# A minibinder against Mediator subunit 18

The target was subunit 18 of Mediator, the complex that links transcriptional regulators to RNA polymerase II, from the Fusarium solani species complex. The site was a surface of strands and loops with a helix at one side.

Target sequence: MYEVFLTAIVDDSSFSAACAVLSGLCGMRPWQNFQRVLYFHGPPRAGGMTNQANMDKPMRKDLVYLWKEISQNLLRQSYVIQARYDVPKDPQAAPMDLLATPGMLRWTDFPEPPHGRPMLTQRKKIEIWEQRNLPLVLRDNNYQFKTEIMEEVHRFYRDDVEFCLFRSYFLHPQHRYVSAESKTEQFLPLDSLPPLDSLVPIDMEKRWFLHVKTHVMSDNKPDDLRKAQDQLLAIRAELEGVFDFRSIDRKVYDTRIAQQAQGIQALPQKVVIGKN

Starting design, 93 residues: DDDDDLEDELELVSYTIYKMLKYAKMNGDDLEEVLEEIADRSKSPRAKYYKAIVDYFKKNGITAESLIQPFTLEEFREFLRNNIEIFKKAKKK

The predicted pose of the binder on its target:
Amino acid sequence: MYEVFLTAIVDDSSFSAACAVLSGLCGMRPWQNFQRVLYFHGPPRAGGMTNQANMDKPMRKDLVYLWKEISQNLLRQSYVIQARYDVPKDPQAAPMDLLATPGMLRWTDFPEPPHGRPMLTQRKKIEIWEQRNLPLVLRDNNYQFKTEIMEEVHRFYRDDVEFCLFRSYFLHPQHRYVSAESKTEQFLPLDSLPPLDSLVPIDMEKRWFLHVKTHVMSDNKPDDLRKAQDQLLAIRAELEGVFDFRSIDRKVYDTRIAQQAQGIQALPQKVVIGKN
Amino acid sequence: DDDDDLEDELELVSYTIYKMLKYAKMNGDDLEEVLEEIADRSKSPRAKYYKAIVDYFKKNGITAESLIQPFTLEEFREFLRNNIEIFKKAKKK
């Protein structure tokens, strides 16, 4: 599946107005949640991925195919992989057990060249939903946990278009002050989450990002892709003067693991606007 | 051909329905009302498929809760593939 999306930046002072505009546009209230996002870096030598940690039970055929598809992409190149968990309304009431809690595995490719439509980002995405033992699966495949963040997302839907208004927060206070020497430090996922109202935005200006997103199944069906692109550009025109839509350099979304000399470049900390 | 296009529509439609139901549930919305909103308000090229799926769920007593609690996204897609006739009928409209 390929995602195609626009990106806009929203000042914190404009967040409530942005929600009101999107609510009116989509005819719905926002669906708000927090997601805990764990970032894992693939090994220097690409090796694919297998779901060995869940081999104690037969895997359904549909999941076998999906794990095969993600593995084929991970045999060619090493990537940053996300494990994503929906955070309950009161995370302090019950500690999250990352081994028992179902999570979503997400892989995203390096985006396609813009091809004369620089406002649009297009990338391949593979998501494996509701998987248990994700940290163990990743570790068994030589993926290293590097960091985790909290993401606050406000979702709106109009037709086949998803509007995500989101902001990322630090979960590890040490990462706010990491020096060059500290960048080789390894952290473990937190045993418990801090209070949601204590979270500190990663962006110094506390900005929000808007993704306006739709999907196509293949990049080799030019009519389907053109229709998706035209739909998004029509929405951009409809919202002109309301949102600051920007042309984003595709390198901002680069999830590929460079050779070992490029470890910092492979870490998504510098990509605040839509690495998700 | 037309069957490959139908499989693509199934994949995209199932992805959207699953995510909307899941996030609506997390926000305490009535999932049956969300399904009705999906069927009634969609103006996408896929609107006929959304309506056909929702009508099928109502006719057969399939609840939105039963679709997302025991199922992953891929299990939900496989369920819809086993009922591909819904999509074939909707495509001809």

All structures and binding changes described here were computed, and none was measured. Each step modified the best design so far, and its substitutions were carried forward only if predicted binding improved.

## The first helix and the loop beside target Asp160

Step 1 changed binder Arg46, a loop residue salt-bridged to target Asp160, to Tyr. Swapped into the starting design, it did not appreciably alter predicted binding. The tyrosine only grazed Asp160, so the salt bridge appeared dispensable.

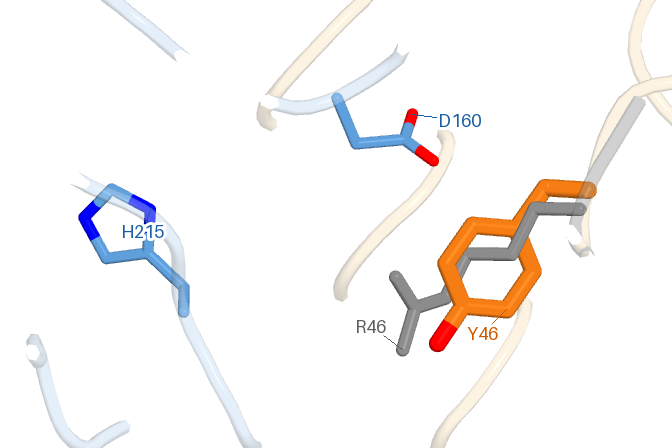
Arg46 to Tyr near target Asp160 and His215, with the old side chain gray, the new one orange and target residues blue. The close-ups each come from a single predicted structure, whose polar contacts are dashed; a bond that most other predictions lack is treated as absent in the text.

Step 2 changed Met20 to Gln in the binder's first helix, where the methionine lay against target Trp31 and Tyr157. For this variant, the interface was predicted to bind better, and Gln20 was carried forward. Glutamine kept both aromatic contacts, while binder Ser42 gained a hydrogen bond to target Asp159. A polar side chain of similar length may suit this spot, where aromatic rings border an acidic loop.

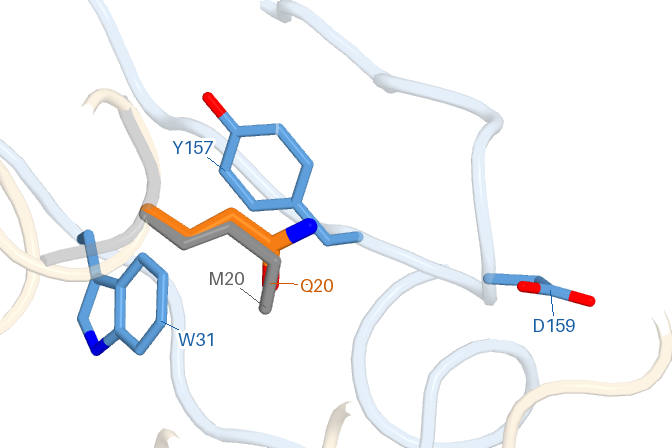
Met20 to Gln, with target Trp31, Tyr157 and Asp159.

Step 3 combined Glu9 to Ala, Gln20 to Arg and Arg41 to Lys. Binder Glu9 had no lasting contact, Gln20 touched target Trp31 and Tyr157, and Arg41 brushed target Cys26 and Gly27. Set against the best design so far, the variant was indistinguishable in predicted binding. Arg20 kept both rings and hydrogen-bonded to the backbone of target Asp159, while Ala9 and Lys41 made no steady contact. Position 20 seemed to accept another long, polar residue.

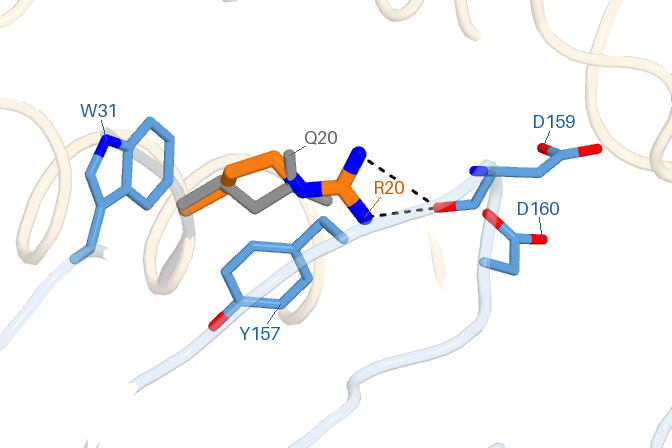
Gln20 to Arg, with target Trp31, Tyr157, Asp159 and Asp160.

## The helices and loops around the rim

Step 4 made Asp4 to Glu, Glu11 to Ile and Glu74 to Ser. In the binder's first helix, Asp4 was free of the target and Glu11 rested on target Met217; in its fifth, Glu74 lay against target Leu63 and Leu66. Where these substitutions were made, predicted affinity climbed, and all three were carried forward.

Glu4 remained free, Ile11 packed against Met217, and Ser74 touched Leu63 and hydrogen-bonded to target Asp62. Binder Tyr18 and Leu73 gained contacts with target Glu130, which lost its salt bridge to binder Lys22. Isoleucine plausibly suited the nonpolar methionine, and removing Glu74 may have eased repulsion from Asp62, but no single substitution could be credited.

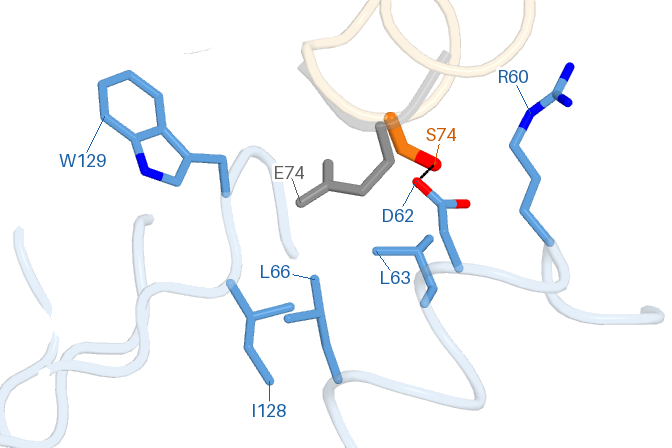
Glu74 to Ser, with target Arg60, Asp62, Leu63 and Leu66.

Step 5 introduced Leu6 to Val, Asp29 to Glu and Ser42 to Asn. Binder Leu6 made no steady contact. In the loops, Asp29 formed a salt bridge with target Arg29 and both packed and hydrogen-bonded with target Trp31, while Ser42 grazed target Asp159. This binder was predicted to hold the target about as tightly as the best design so far. Val6 stayed clear and Glu29 reproduced the aspartate's contacts. Asn42 touched Asp159 and hydrogen-bonded to target Asp160, without evident benefit.

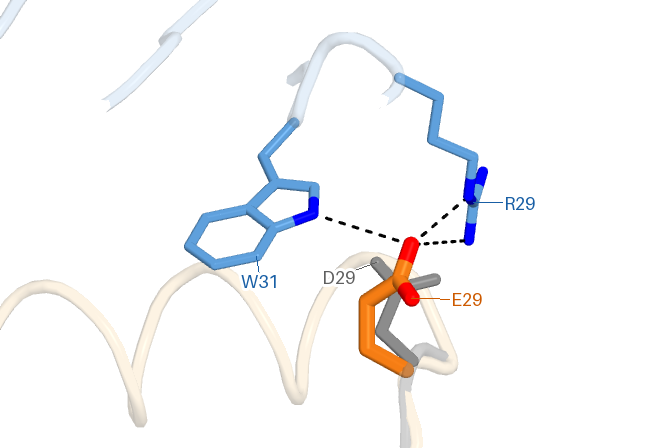
Asp29 to Glu, with target Arg29 and Trp31.

Step 6 made Asp29 to Glu alone, at the same contact with target Arg29 and Trp31. Swapped into the best design so far, it left predicted binding essentially unchanged. The salt bridge, hydrogen bond and packing all persisted, suggesting that this loop had room for either acid.

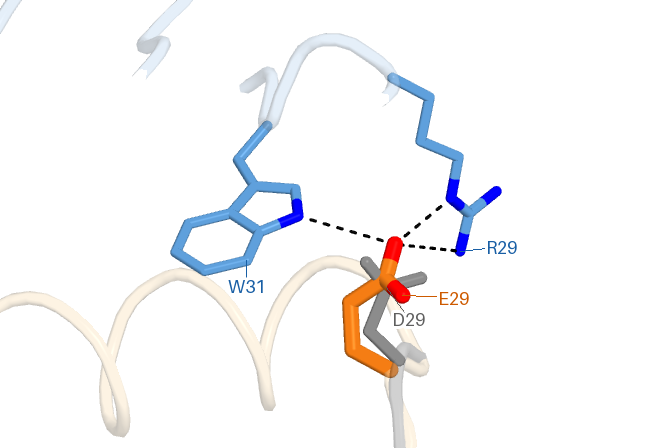
Asp29 to Glu as a single substitution, beside target Arg29 and Trp31.

Step 7 combined Ser42 to Asn, Arg46 to Lys and Ser66 to Lys. Binder Ser42 skimmed target Asp159, Arg46 packed and paired with target Asp160, and Ser66, in the fourth helix, had no regular partner. The resulting interface was predicted to bind no differently. Asn42 again hydrogen-bonded to Asp160, Lys46 scarcely reached it, and Lys66 stayed clear. The precise contacts with this acid seemed to matter little.

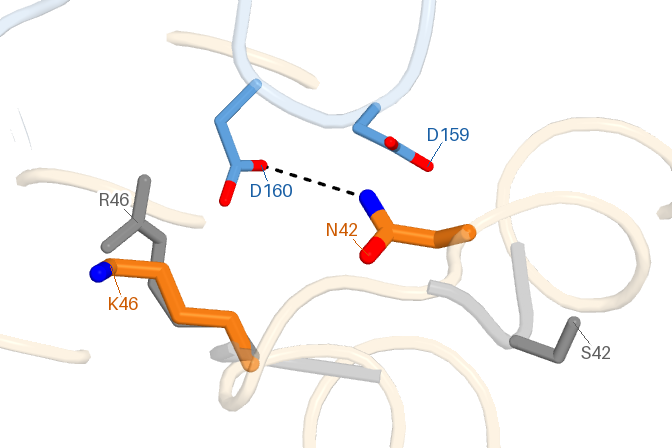
Ser42 to Asn and Arg46 to Lys near target Asp159 and Asp160, with the old binder laid onto the new pose.

## The strand face and its surroundings

Step 8 changed Tyr23 to Val. This residue of the binder's first helix packed against target Trp31, Asn33 and Arg155 and hydrogen-bonded to target Gln35. Compared with the best design so far, the variant's predicted binding was far inferior. Valine still touched Trp31 and Arg155 but lost Asn33 and Gln35. A short, branched side chain probably could replace neither the ring's broad surface nor the reach of its hydroxyl.

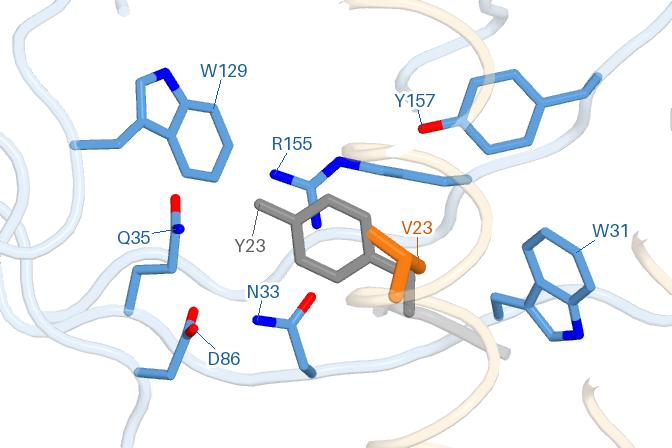
Tyr23 to Val, with target Trp31, Asn33, Gln35 and Arg155.

Step 9 made Arg46 to Lys, Ser66 to Lys and Arg77 to Gln. Binder Arg46 paired with target Asp160, Ser66 lacked a partner, and Arg77 lightly touched target Met1 and Asp62. With these substitutions, predicted affinity was preserved. This time Lys46 formed the salt bridge, Lys66 remained free, and Gln77 grazed Asp62. Since the lysine variants fared alike with and without the bridge, it probably contributed little.

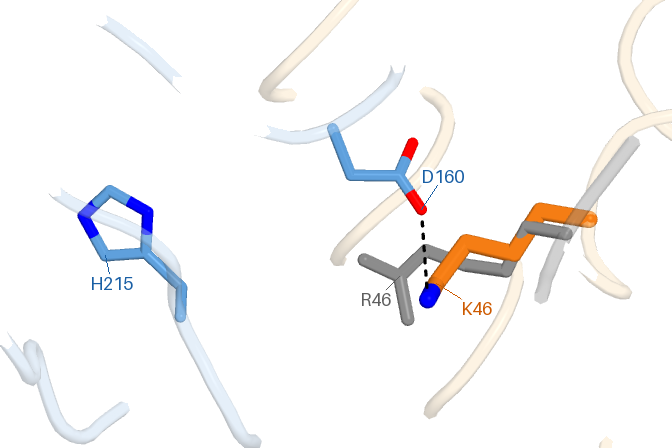
Arg46 to Lys, with target Asp160 and His215.

Step 10 changed binder Ser74, which hydrogen-bonded to target Asp62 and touched target Leu63, to Asn. The binder was expected to hold the target much as before. Asparagine packed against both residues without the hydrogen bond, suggesting that this bond was not essential.

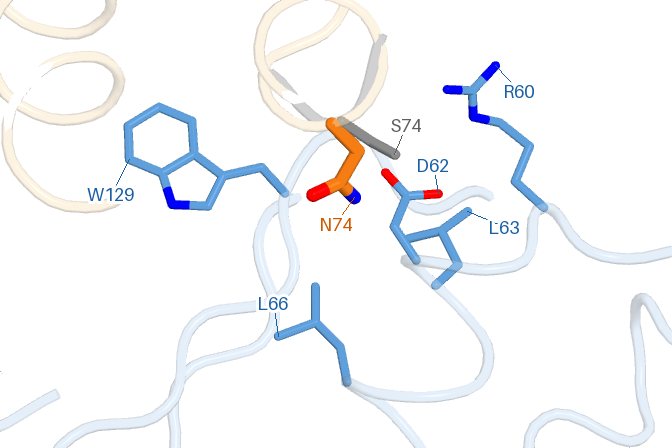
Ser74 to Asn, with target Asp62, Leu63 and Leu66.

Step 11 combined Thr16 to Ile, Tyr50 to Met and Glu75 to Gly. Binder Thr16 grazed target Asp160, Tyr50 packed and hydrogen-bonded with it, and Glu75 formed a salt bridge with target Arg60. Placed in the best design so far, the set did not noticeably alter modelled binding. Ile16 packed against target Tyr157 and Asp160, Met50 kept only the packing, and Gly75 hardly touched Arg60. Added packing may have offset the lost polar contacts, or neither may have mattered much.

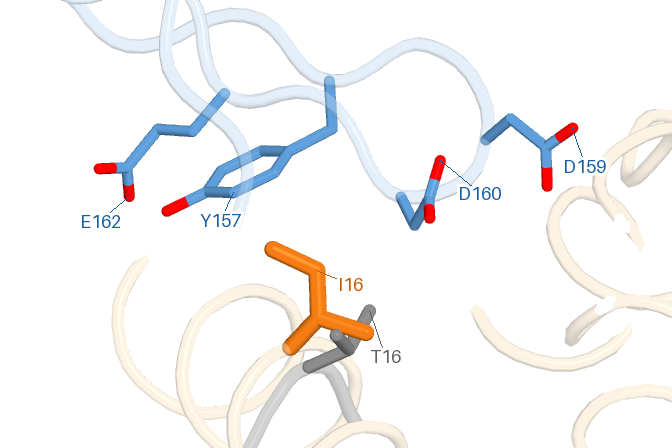
Thr16 to Ile, with target Tyr157, Asp159, Asp160 and Glu162.

Step 12 changed Phe87 to Leu in the binder's sixth helix, where it had no steady target contact. For this variant, the interface was predicted to bind about as well. Leucine also stayed away from the target, which likely explained the result.

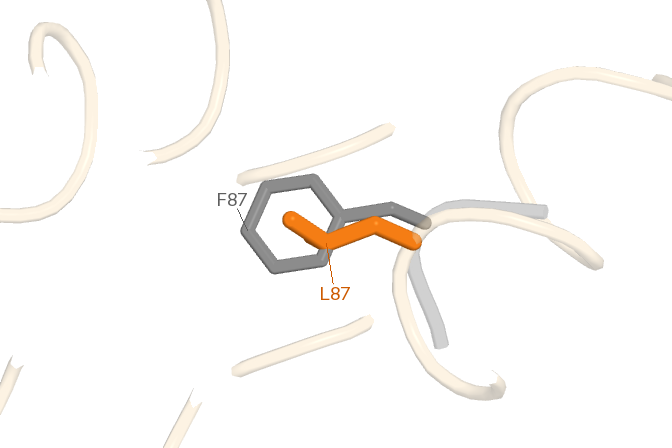
Phe87 to Leu, with no target residue near enough to be drawn.

Step 13 made Ala24 to Ser, Lys43 to Glu and Pro45 to Tyr. Binder Ala24 sat against target Trp31, while Lys43 and Pro45 brushed target Asp159 and Asp160, respectively. Set against the best design so far, the variant showed comparable predicted binding. Ser24 kept the Trp31 contact, Glu43 hydrogen-bonded through its backbone to Asp159, and Tyr45 made no lasting contact. Serine was apparently small enough to fit beside the ring.

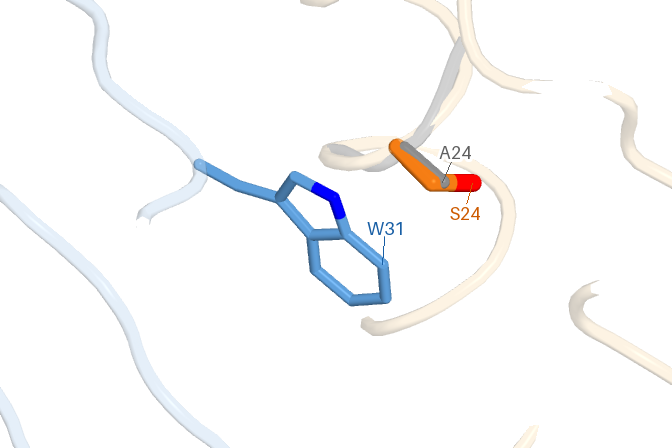
Ala24 to Ser, against target Trp31.

## Charged and polar contacts across the site

Step 14 changed binder Lys43, in light contact with target Asp159, to Arg. Where this substitution was made, predicted affinity held steady. Arginine formed a salt bridge with Asp159 but also approached target Arg158, so attraction and repulsion may have cancelled.

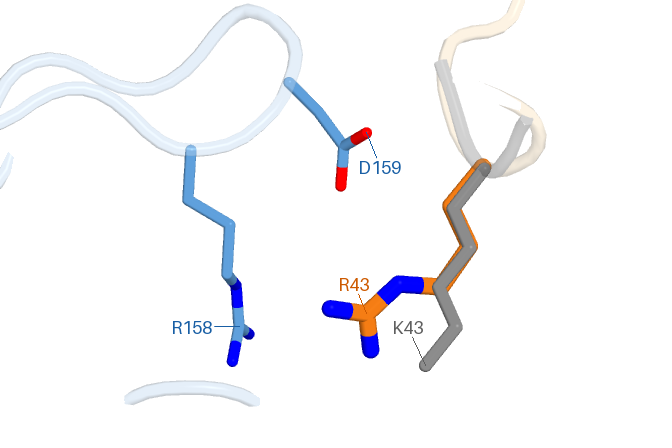
Lys43 to Arg, with target Arg158 and Asp159.

Step 15 changed binder Glu75, which packed and paired with target Arg60, to Leu. This binder was predicted to bind much like the best design so far. Leucine retained the packing without the charge, implying that the salt bridge added little.

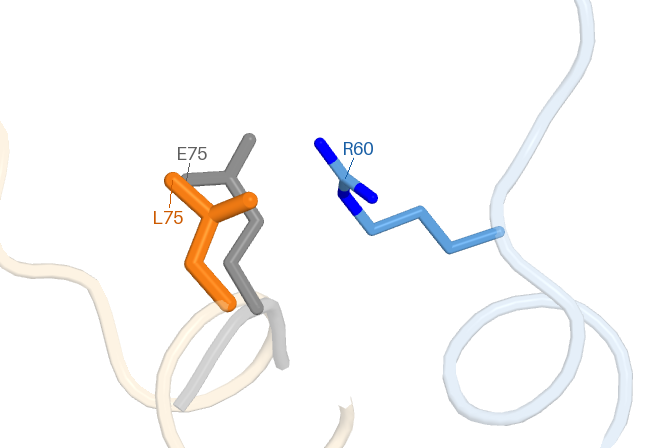
Glu75 to Leu, beside target Arg60.

Step 16 changed Tyr23 to Arg, replacing the binder ring that touched target Trp31, Asn33, Gln35 and Arg155. Swapped into the best design so far, it impaired predicted binding, though less severely than valine had. Arginine kept Trp31 and Arg155 and gained a salt bridge to target Asp86, but its charge lay near that of Arg155. Like valine, it lost Asn33 and Gln35, suggesting that length and a new ion pair could not make up for the tyrosine's fit.

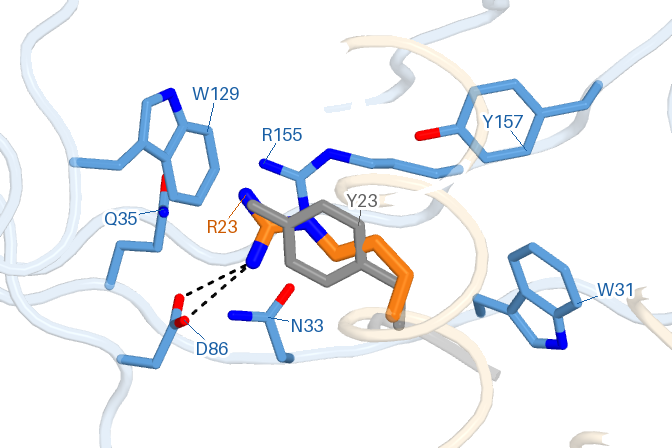
Tyr23 to Arg, with target Trp31, Asn33, Gln35, Asp86 and Arg155.

Step 17 combined Gln20 to Arg, Asp29 to Glu and Ser74 to Gln. Binder Gln20 touched target Trp31 and Tyr157, Asp29 engaged target Arg29 and Trp31, and Ser74 met target Asp62 and Leu63. The variant's interface was computed to bind no differently. Arg20 lost Trp31 but kept Tyr157 and hydrogen-bonded to the backbone of target Asp159. Glu29 preserved its contacts, and Gln74 packed against Asp62 and target Leu66. Each position seemed to tolerate a longer polar side chain.

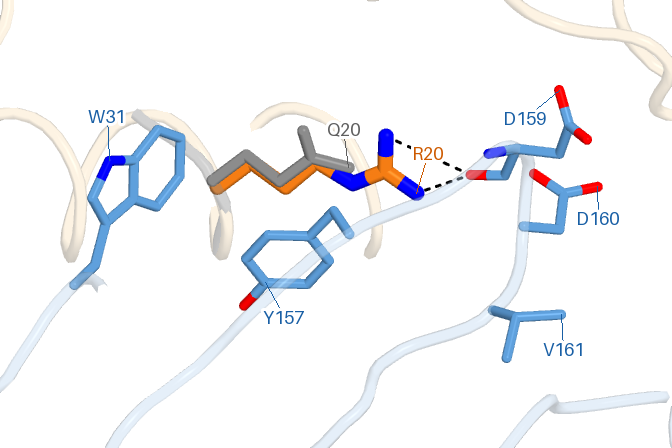
Gln20 to Arg, with target Trp31, Tyr157, Asp159 and Asp160.

## The interface as a whole

The best design overall came from step 4 and carried Asp4 to Glu, Glu11 to Ile, Met20 to Gln and Glu74 to Ser. It was predicted to bind better than the starting design, with a confidently modelled interface.

Final sequence: DDDEDLEDELILVSYTIYKQLKYAKMNGDDLEEVLEEIADRSKSPRAKYYKAIVDYFKKNGITAESLIQPFTLSEFREFLRNNIEIFKKAKKK

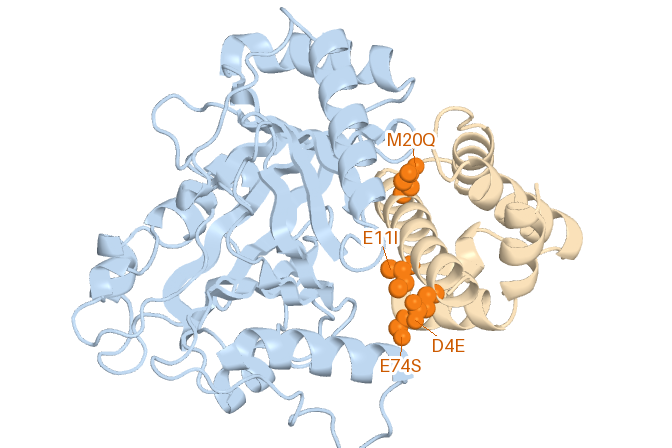
The final complex, with the target pale blue, the binder pale orange and side chains differing from the start as orange spheres.

The predictions favored a binder whose first helix lay across target Trp31, Trp129, Tyr157, His215 and Met217. The clearest preference was for tyrosine at binder position 23, packed against target Trp31, Asn33 and Arg155 and hydrogen-bonded to Gln35. Position 20 favored glutamine over methionine, with arginine tolerated in combinations. Isoleucine at 11 and a neutral polar residue at 74 belonged to the favored design, although their separate contributions were unresolved. Position 24 accepted either small residue tried, and position 29 either acid. Binder Leu12, Tyr15, Tyr18, Lys19 and Asn27 also lined the interface but were never varied.

The predictions argued chiefly against placing a short or positively charged side chain at binder position 23. They gave little reason to pursue further polar contacts with target Asp159 and Asp160, or to prize the salt bridge with target Arg60, since such contacts came and went with little change in computed binding.